Scientist: How does a nanobody grip a largely helical site where oily side chains sit beside charged ones? It has to cover the former without stranding the latter away from water. Our target is BolA-like protein 3 from Heterotrichida, possibly just one domain of it.

Target: MALRIFRLVRSFSIELRVIEKIKKNLDDNAKIDVVDLSGGCGAMLQIKVSSDKFKGLTVVQQHRLVNKCIEGEDLHGFRLETSSLS

Starting nanobody: QVQLVESGGGLVQAGASLRLSCAASGSIPSGSIVVVGWYRQAPGKQRELVAAISVEYGLTNYADSVKGRFTISRDRAKNMVYLQMNSLKPEDTAVYYCNFESKRGSSEYESWGQGTQVTVSS

This is the structural model for those sequences.
């Protein structure tokens, strides 16, 4: 079934699930980096997203878009950094 | 289209090590999410995931039965994915298959290698 092709992505890790949701719901061409900042407790992710979809948006608007993409994940905590692609 | 060729299988004694290689050729759209996995199938059993790696991000996942013994890695420059198998047990005897999964937008693609036999004697 088609769902099995990305079953690994969905069960893999929180980092890859976050990446997949941002690509799917915002921009397939986004440059995304997700790093665990918590040093062994998994409490905090750093999420960096660069996308042409951010052009003309304020930082607050950009963060709102990313938050919408990932609101279904049970994240303990995260920090966002957004920018438009040059 | 992506073609996969596995290599590195063989017959070894329990406790030995083997390294499997998966060579990928072909092309996919830029920006695709790519996961390469090793699966295995023993006679009379269903194919099961052994280990997987996200190629761009280096994130890994392992079956519980192989954690601490097997290591998946990739060489992006050579389009290679490796499975280092240490402390092999007779239970690891199976045909090992490389699987390539990619997605970009609504485009999804999957490819399988033809498999390489691993036999671990007691």
């Amino acid at each position: 079934m088609a769902l099995r092709i990305f079953r690994l992505v969905r069960s893999f890790s929180i980092e890859l699930r976050v990446i997949e949701k941002i690509k799917k719901n915002l921009d397939d061409n986004a440059k995304i980096d997700v790093v665990d900042l918590s040093g062994g407790c998994g409490a905090m992710l750093q999420i960096k997203v660069s996308s042409d979809k951010f052009k003309g948006l304020t930082v607050v608007q950009q963060h709102r878009l990313v938050n919408k993409c990932i609101e279904g994940e049970d994240l303990h905590g995260f920090r966002l950094e957004t920018s438009s692609l040059s | 289209q992506v073609q996969l060729v596995e290599s590195g299988g063989g017959l070894v004694q329990a406790g030995a090590s083997l390294r499997l290689s998966c060579a990928a050729s072909g092309s996919i759209p830029s920006g695709s999410i790519v996961v390469v996995g090793w699966y295995r199938q023993a006679p009379g059993k269903q194919r099961e995931l052994v280990a997987a790696i996200s190629v761009e991000y280096g994130l890994t996942n392992y079956a519980d039965s192989v954690k601490g013994r097997f290591t998946i890695s990739r060489d992006r420059a050579k389009n290679m994915v490796y499975l280092q198998m240490n402390s092999l047990k007779p239970e690891d005897t199976a045909v090992y298959y490389c699987n390539f999964e990619s997605k970009r937008g609504s485009s999804e693609y999957e490819s399988w290698g033809q498999g390489t036999q691993v036999t671990v004697s007691s």

Colleague: Every structure and outcome here is computed, and no binding has been measured. Numbering runs sequentially along each chain rather than by an antibody scheme. Each round modifies the template, the best design so far.

Scientist: The first round is A52G/Y57F, in the binder's CDR2. Ala52 rests on the target's Phe12, and Tyr57 on its Ile19. What happens?

Colleague: Predicted binding is reduced, and no reliable pose emerges. Losing alanine's methyl or tyrosine's hydroxyl could be responsible; the pair cannot be separated.

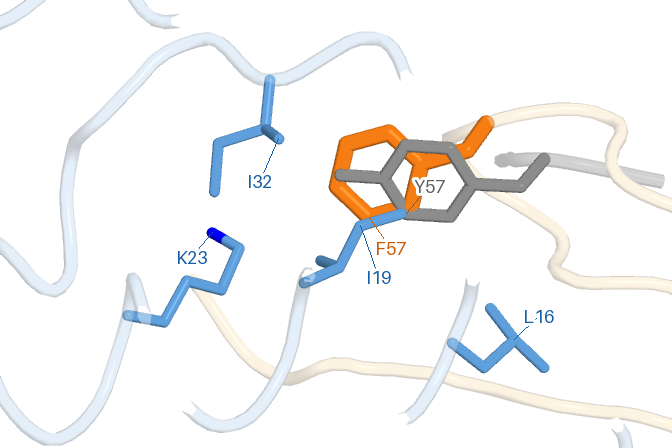
Y57F near target Leu16, Ile19 and Lys23, with the old side chain gray, the new one orange and target residues blue. Here and below, any dashes link polar atoms that lie close in one sampled model; a bond that most other predictions lack is treated as absent in the text.

Scientist: What about I33R in CDR1? Ile33 lies against the target's Phe6, Glu20 and Lys23.

Colleague: That is expected to hurt, and the pose becomes uncertain. Arginine might pair with Glu20, but it probably sacrifices nonpolar packing and brings positive charge near Lys23.

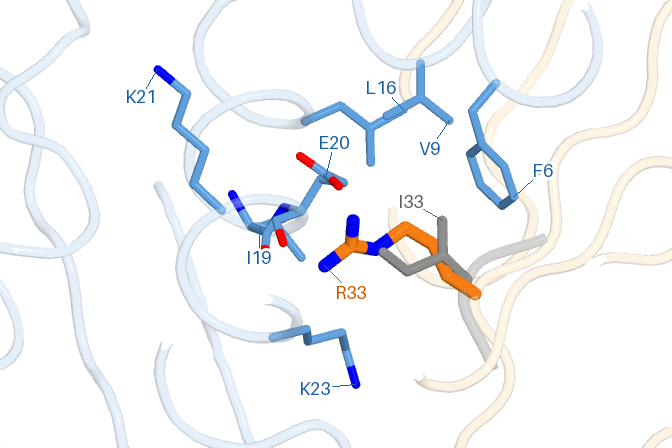
I33R laid onto the earlier pose, with target Phe6, Glu20 and Lys23.

Scientist: And I33Y/Y57W/E101F? Besides Ile33 and Tyr57, this replaces CDR3's Glu101, which touches the target's Ile5 and Leu8.

Colleague: The modelled interaction gets much weaker, with no dependable pose. These larger rings may crowd the helices, though none can be blamed individually.

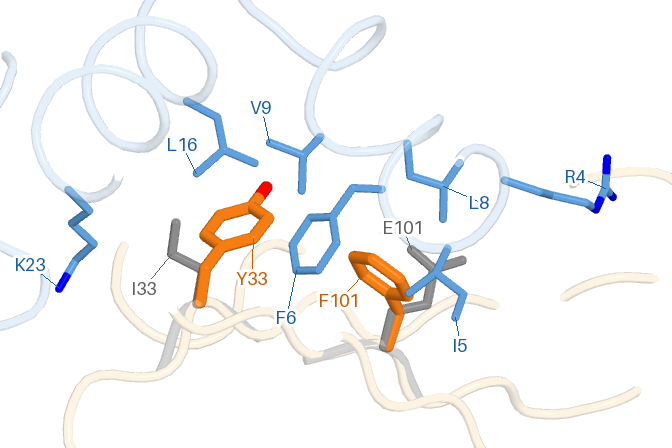
I33Y and E101F laid onto the earlier pose, with target Ile5, Phe6, Leu8 and Lys23.

Scientist: Next is V35W/S102M/E108Y. CDR1's Val35 meets target Leu8; in CDR3, Ser102 grazes Phe6 and Glu108 lies against Ile5 and Phe6.

Colleague: Predicted binding is reduced, and the binder's placement is unclear. Every replacement is larger, so crowding is again plausible.

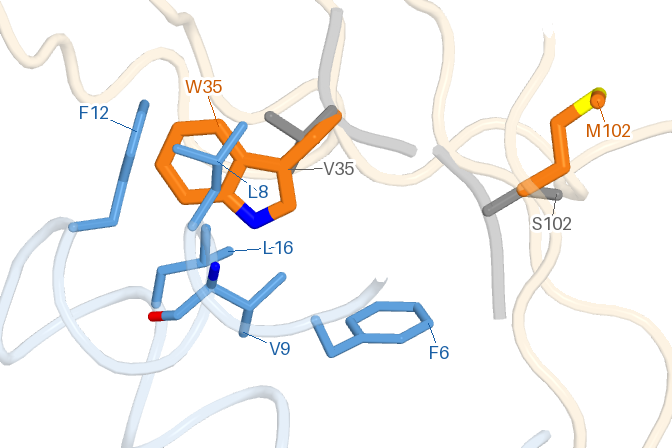
V35W and S102M laid onto the earlier pose, with target Phe6, Leu8 and Phe12.

Scientist: How does A52V/Y57H fare, at the positions touching target Phe12 and Ile19?

Colleague: It is expected to hurt, leaving no trustworthy pose. Valine may be too bulky, or histidine too polar for Ile19. The template keeps Ala52 and Tyr57.

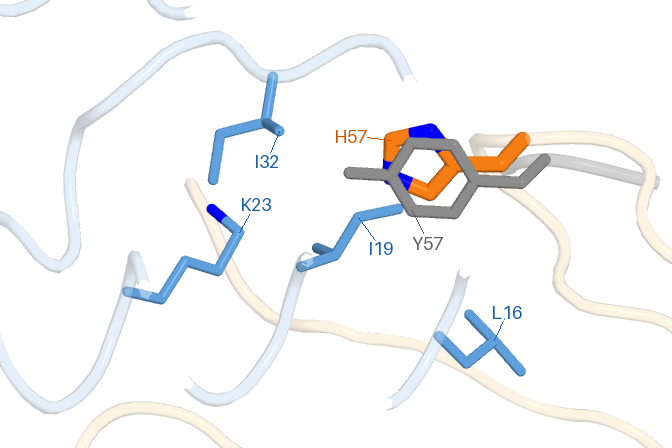
Y57H with target Leu16, Ile19, Lys23 and Ile32.

Scientist: And T60G? CDR2's Thr60 only brushes the target's Phe12.

Colleague: The modelled interaction gets weaker and the pose is unresolved. So slight a contact hardly explains that. Glycine may loosen the strand carrying the binder's Leu59 and Asn61.

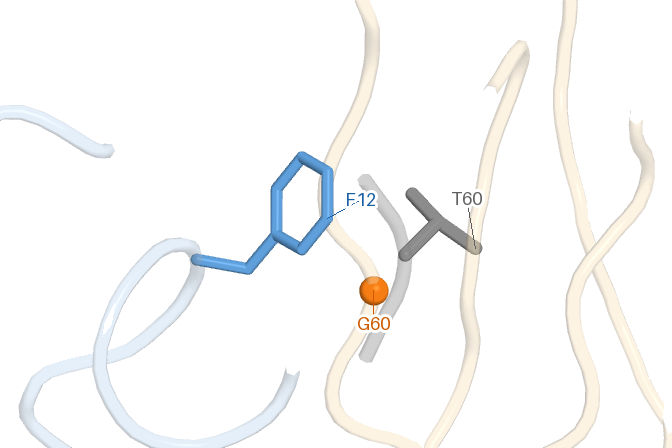
T60G beside target Phe12.

Scientist: Now S54A/E101N. CDR2's Ser54 touches target Leu16, and Glu101 touches Ile5 and Leu8.

Colleague: Predicted binding is improved, and this becomes the template. Ala54 meets both Phe12 and Leu16, while Asn101 keeps Ile5. Binder Leu49 loses Leu8, and Lys103 and Glu108 lose Phe6. Removing a hydroxyl and a charge probably makes the oily surface cheaper to bury, but neither change earns the credit alone.

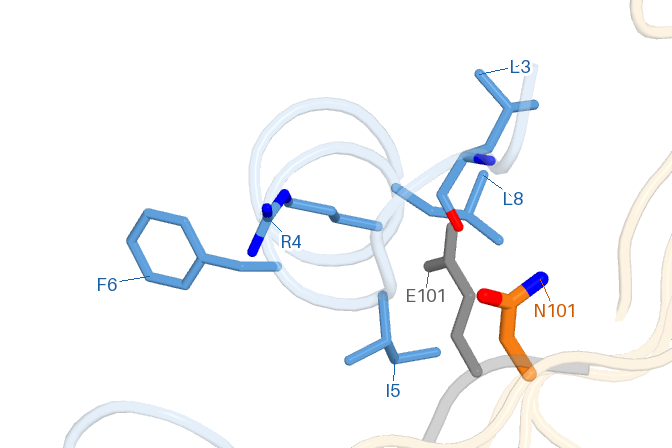
E101N with target Ile5, Phe6 and Leu8.

Scientist: What does V35I do? In this template, Val35 sits against target Ile5, Leu8 and Phe12.

Colleague: Predicted binding is essentially unchanged. Isoleucine keeps those partners and reaches Leu16, yet the added contact brings no clear benefit. Val35 stays.

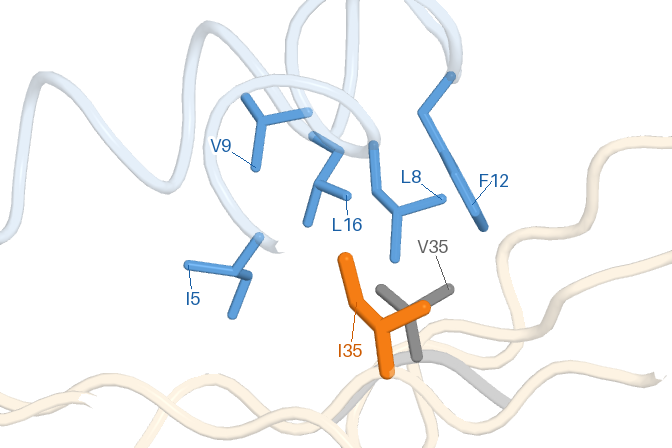
V35I among target Ile5, Leu8, Phe12 and Leu16.

Scientist: And L59G? CDR2's Leu59 lies across the target's Phe12, Glu15 and Leu16.

Colleague: Predicted binding is sharply reduced, with no credible pose. Glycine has no side chain to cover Phe12 and Leu16, and its flexibility may compound the loss.

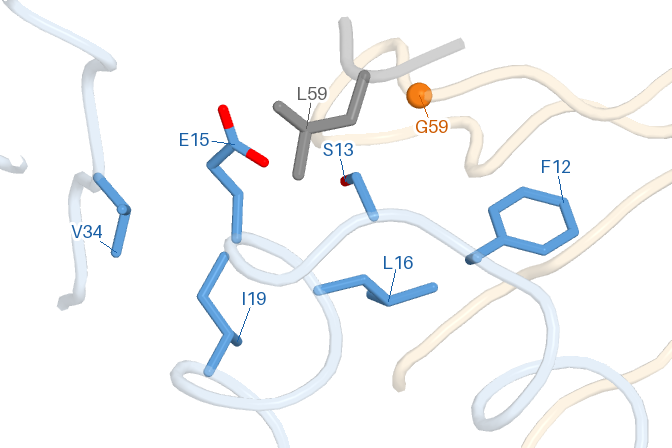
L59G with target Phe12, Glu15 and Leu16.

Scientist: What about A54V, where alanine touches target Phe12 and Leu16?

Colleague: The modelled interaction is about as strong as before, though the pose shifts. Val54 keeps only Leu16. Binder Ile33 and Val35 gain Phe6 but lose Glu20 and Leu8 respectively; Asn101 gains Leu3, and Asn61 loses its hydrogen bond to Phe12's backbone. The gains and losses seem to cancel, so Ala54 stays.

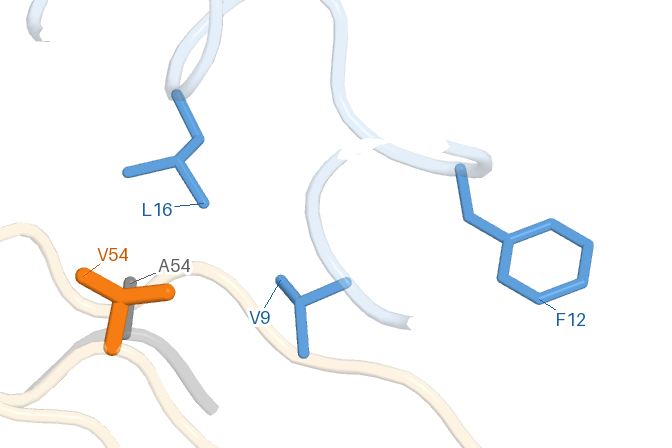
A54V with target Val9, Phe12 and Leu16.

Scientist: Next, I33L. Ile33 now rests on the target's Glu20 and Lys23.

Colleague: This is expected to help, and it enters the template. Leucine keeps the same partners. Binder Asn61 trades its hydrogen bond to Phe12's backbone for one to Ser11, Ala54 loses Phe12, and Arg104 loses a salt bridge with Asp28. The contacts don't explain the gain; leucine's branching may better fit the carbon stems of Glu20 and Lys23.

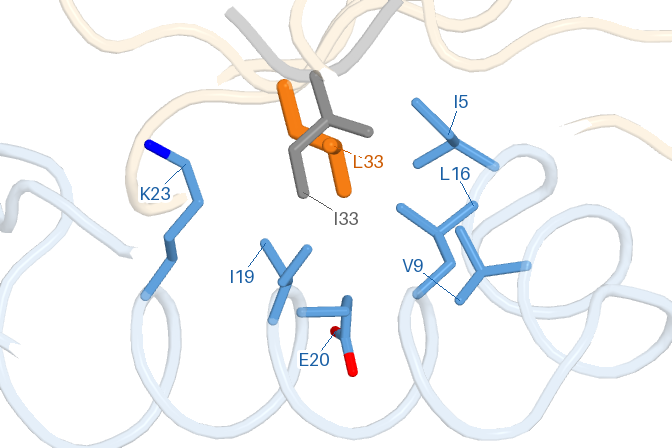
I33L with target Leu16, Ile19, Glu20 and Lys23.

Scientist: And G31V/V35P, both in CDR1? Gly31's backbone hydrogen-bonds to target Lys23, while Val35 touches Ile5 and Phe12.

Colleague: The modelled interaction gets far weaker, and no pose is convincing. Valine restricts the backbone shapes open to glycine, and proline removes a backbone hydrogen-bond donor. Either could distort the binder here.

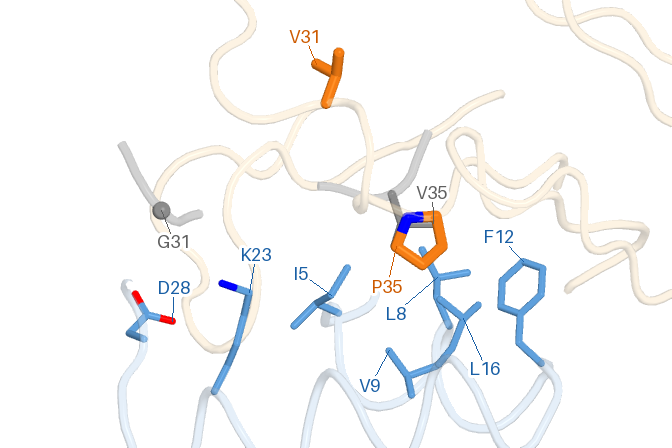
G31V and V35P with target Ile5, Phe12 and Lys23.

Scientist: What about V35I on the Leu33 template, with Val35 touching target Ile5 and Phe12?

Colleague: Here predicted binding is improved, and Ile35 is carried forward. It keeps both contacts and adds Leu8. Valine already reached Leu8 in the earlier template, so the extra carbon may matter only now that there is a gap to fill.

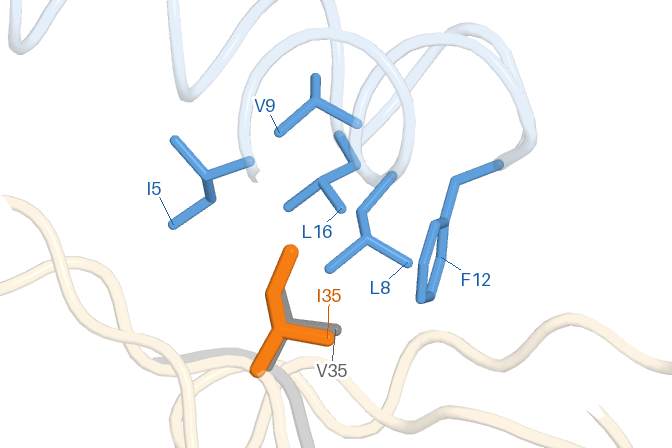
V35I with target Ile5, Leu8, Val9 and Phe12.

Scientist: Then N99R, in CDR3. Asn99 makes only glancing contact with the target's Arg4.

Colleague: Predicted binding is reduced. Arg99 also just skims Arg4, and binder Glu110 loses its salt bridge to that residue, although Arg104 gains a hydrogen bond to Asp28's backbone. The added positive charge may disturb the Glu110 pairing in this setting.

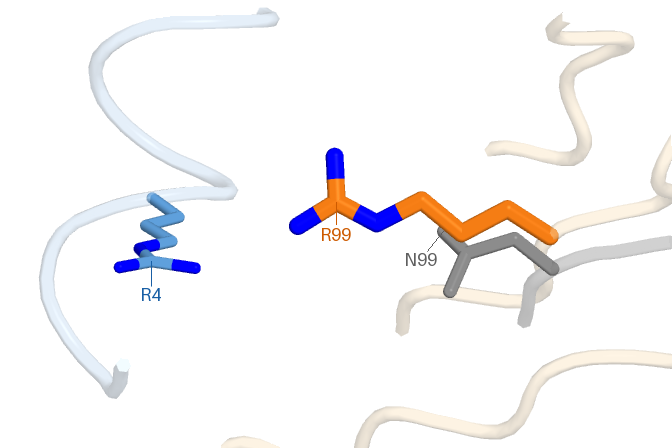
N99R beside target Arg4.

Scientist: How about I53G/N61P/G105T? In CDR2, Ile53 grazes target Phe12, while Asn61 hydrogen-bonds to Ser11 and touches Ser11 and Phe12. CDR3's Gly105 bonds to Asp28 through its backbone.

Colleague: That is expected to hurt badly, and the pose is unreliable. Proline cannot reproduce asparagine's side-chain hydrogen bonding, and each change alters backbone freedom. Their separate effects are unknown.

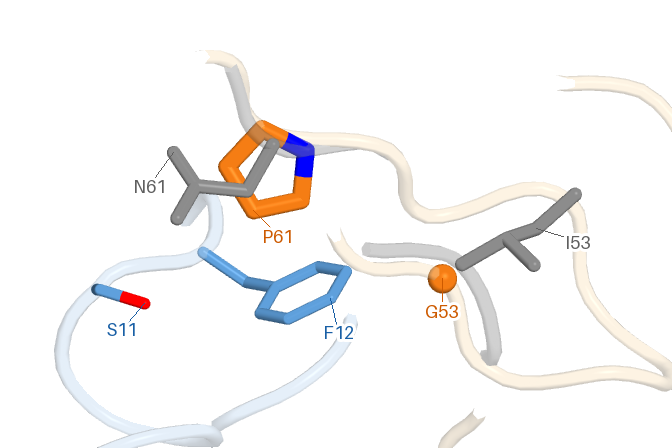
I53G and N61P laid onto the earlier pose, with target Ser11 and Phe12.

Scientist: And N99R/K103L/E108G, all in CDR3? Asn99 brushes target Arg4, Lys103 touches Ile5, and Glu108 touches Ala2 and Ile5.

Colleague: The modelled interaction gets stronger, giving a new template. Leu103 keeps Ile5, while Gly108 only skims Met1 and Ile5. Binder Ile35 gains Val9 and Glu110 gains Met1. Arg99 sits near the like-charged Arg4 and was unfavorable alone, so the benefit probably depends on one or both of the other changes, which remove charges from beside oily Ile5.

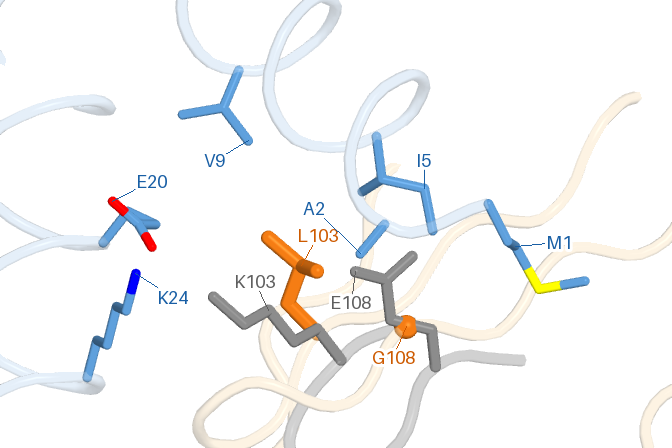
K103L and E108G with target Met1, Ala2 and Ile5.

Scientist: What does A54K do? Ala54 now contacts target Leu16.

Colleague: Predicted binding is greatly reduced. The binder adopts a different pose, with Lys54 against the target's Ile19 and Asp33, forming a salt bridge to the latter. A long, charged side chain seemingly cannot fit where alanine or valine could, and the new bridge does not compensate.

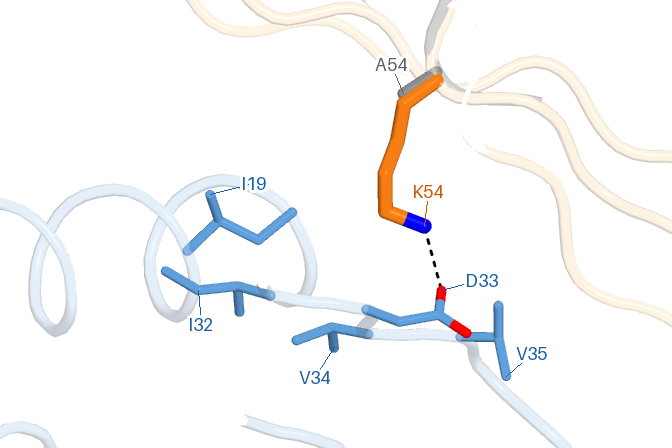
A54K with the old binder laid onto the new pose, showing target Ile19, Ile32 and Asp33.

Scientist: And G31S, at the glycine whose backbone bonds to target Lys23?

Colleague: It is expected to hurt. Ser31 touches and hydrogen-bonds to Asn29 instead, while binder Leu33 loses Lys23 and Arg104 loses its packing on Asp28. Serine's new bond may come at the cost of the surrounding fit, so Gly31 stays.

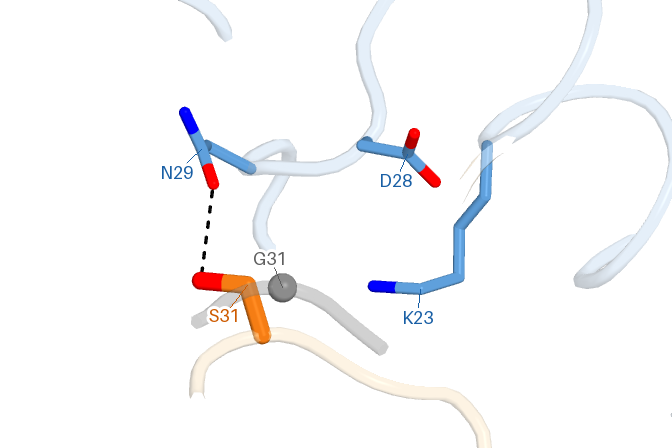
G31S with target Lys23, Asp28 and Asn29.

Scientist: Which design comes out best overall?

Colleague: The one carrying I33L/V35I/S54A/N99R/E101N/K103L/E108G. Its predicted binding is greatly improved over the start, and its interface is modelled with confidence.

Final nanobody: QVQLVESGGGLVQAGASLRLSCAASGSIPSGSLVIVGWYRQAPGKQRELVAAIAVEYGLTNYADSVKGRFTISRDRAKNMVYLQMNSLKPEDTAVYYCRFNSLRGSSGYESWGQGTQVTVSS

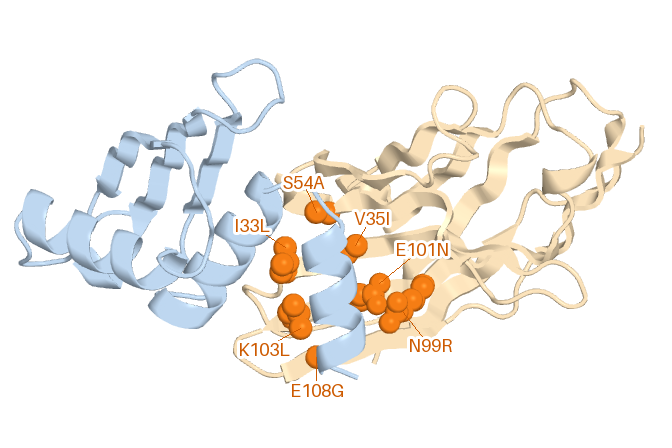
The final complex, target pale blue and binder pale orange, with side chains that differ from the start as orange spheres.

Scientist: So what does this target want from a binder?

Colleague: The predictions favor closely fitted, mostly nonpolar cover for its oily surface. Binder Ile35 spans Leu8, Val9, Phe12 and Leu16, while Leu59 covers Glu15 and Leu16. Small side chains suit position 52 against Phe12 and position 54 against Leu16. Tyr57 meets Ile19, and Leu33 lies along Glu20 and Lys23. Near Ile5, uncharged Asn101, Leu103 and Gly108 are favored, though each arrived alongside other changes.

Around that core, the favored design keeps polar links: the binder's Gly31 backbone to Lys23, Asn61 to Ser11, Arg104 and the Gly105 backbone to Asp28, and Glu110 to Arg4. Arg99 appears tolerated only in context. The predictions argue against long positive side chains at 33 or 54, glycine at 59 or 60, and replacing Gly31, and less specifically against combinations that introduce bulky rings or prolines.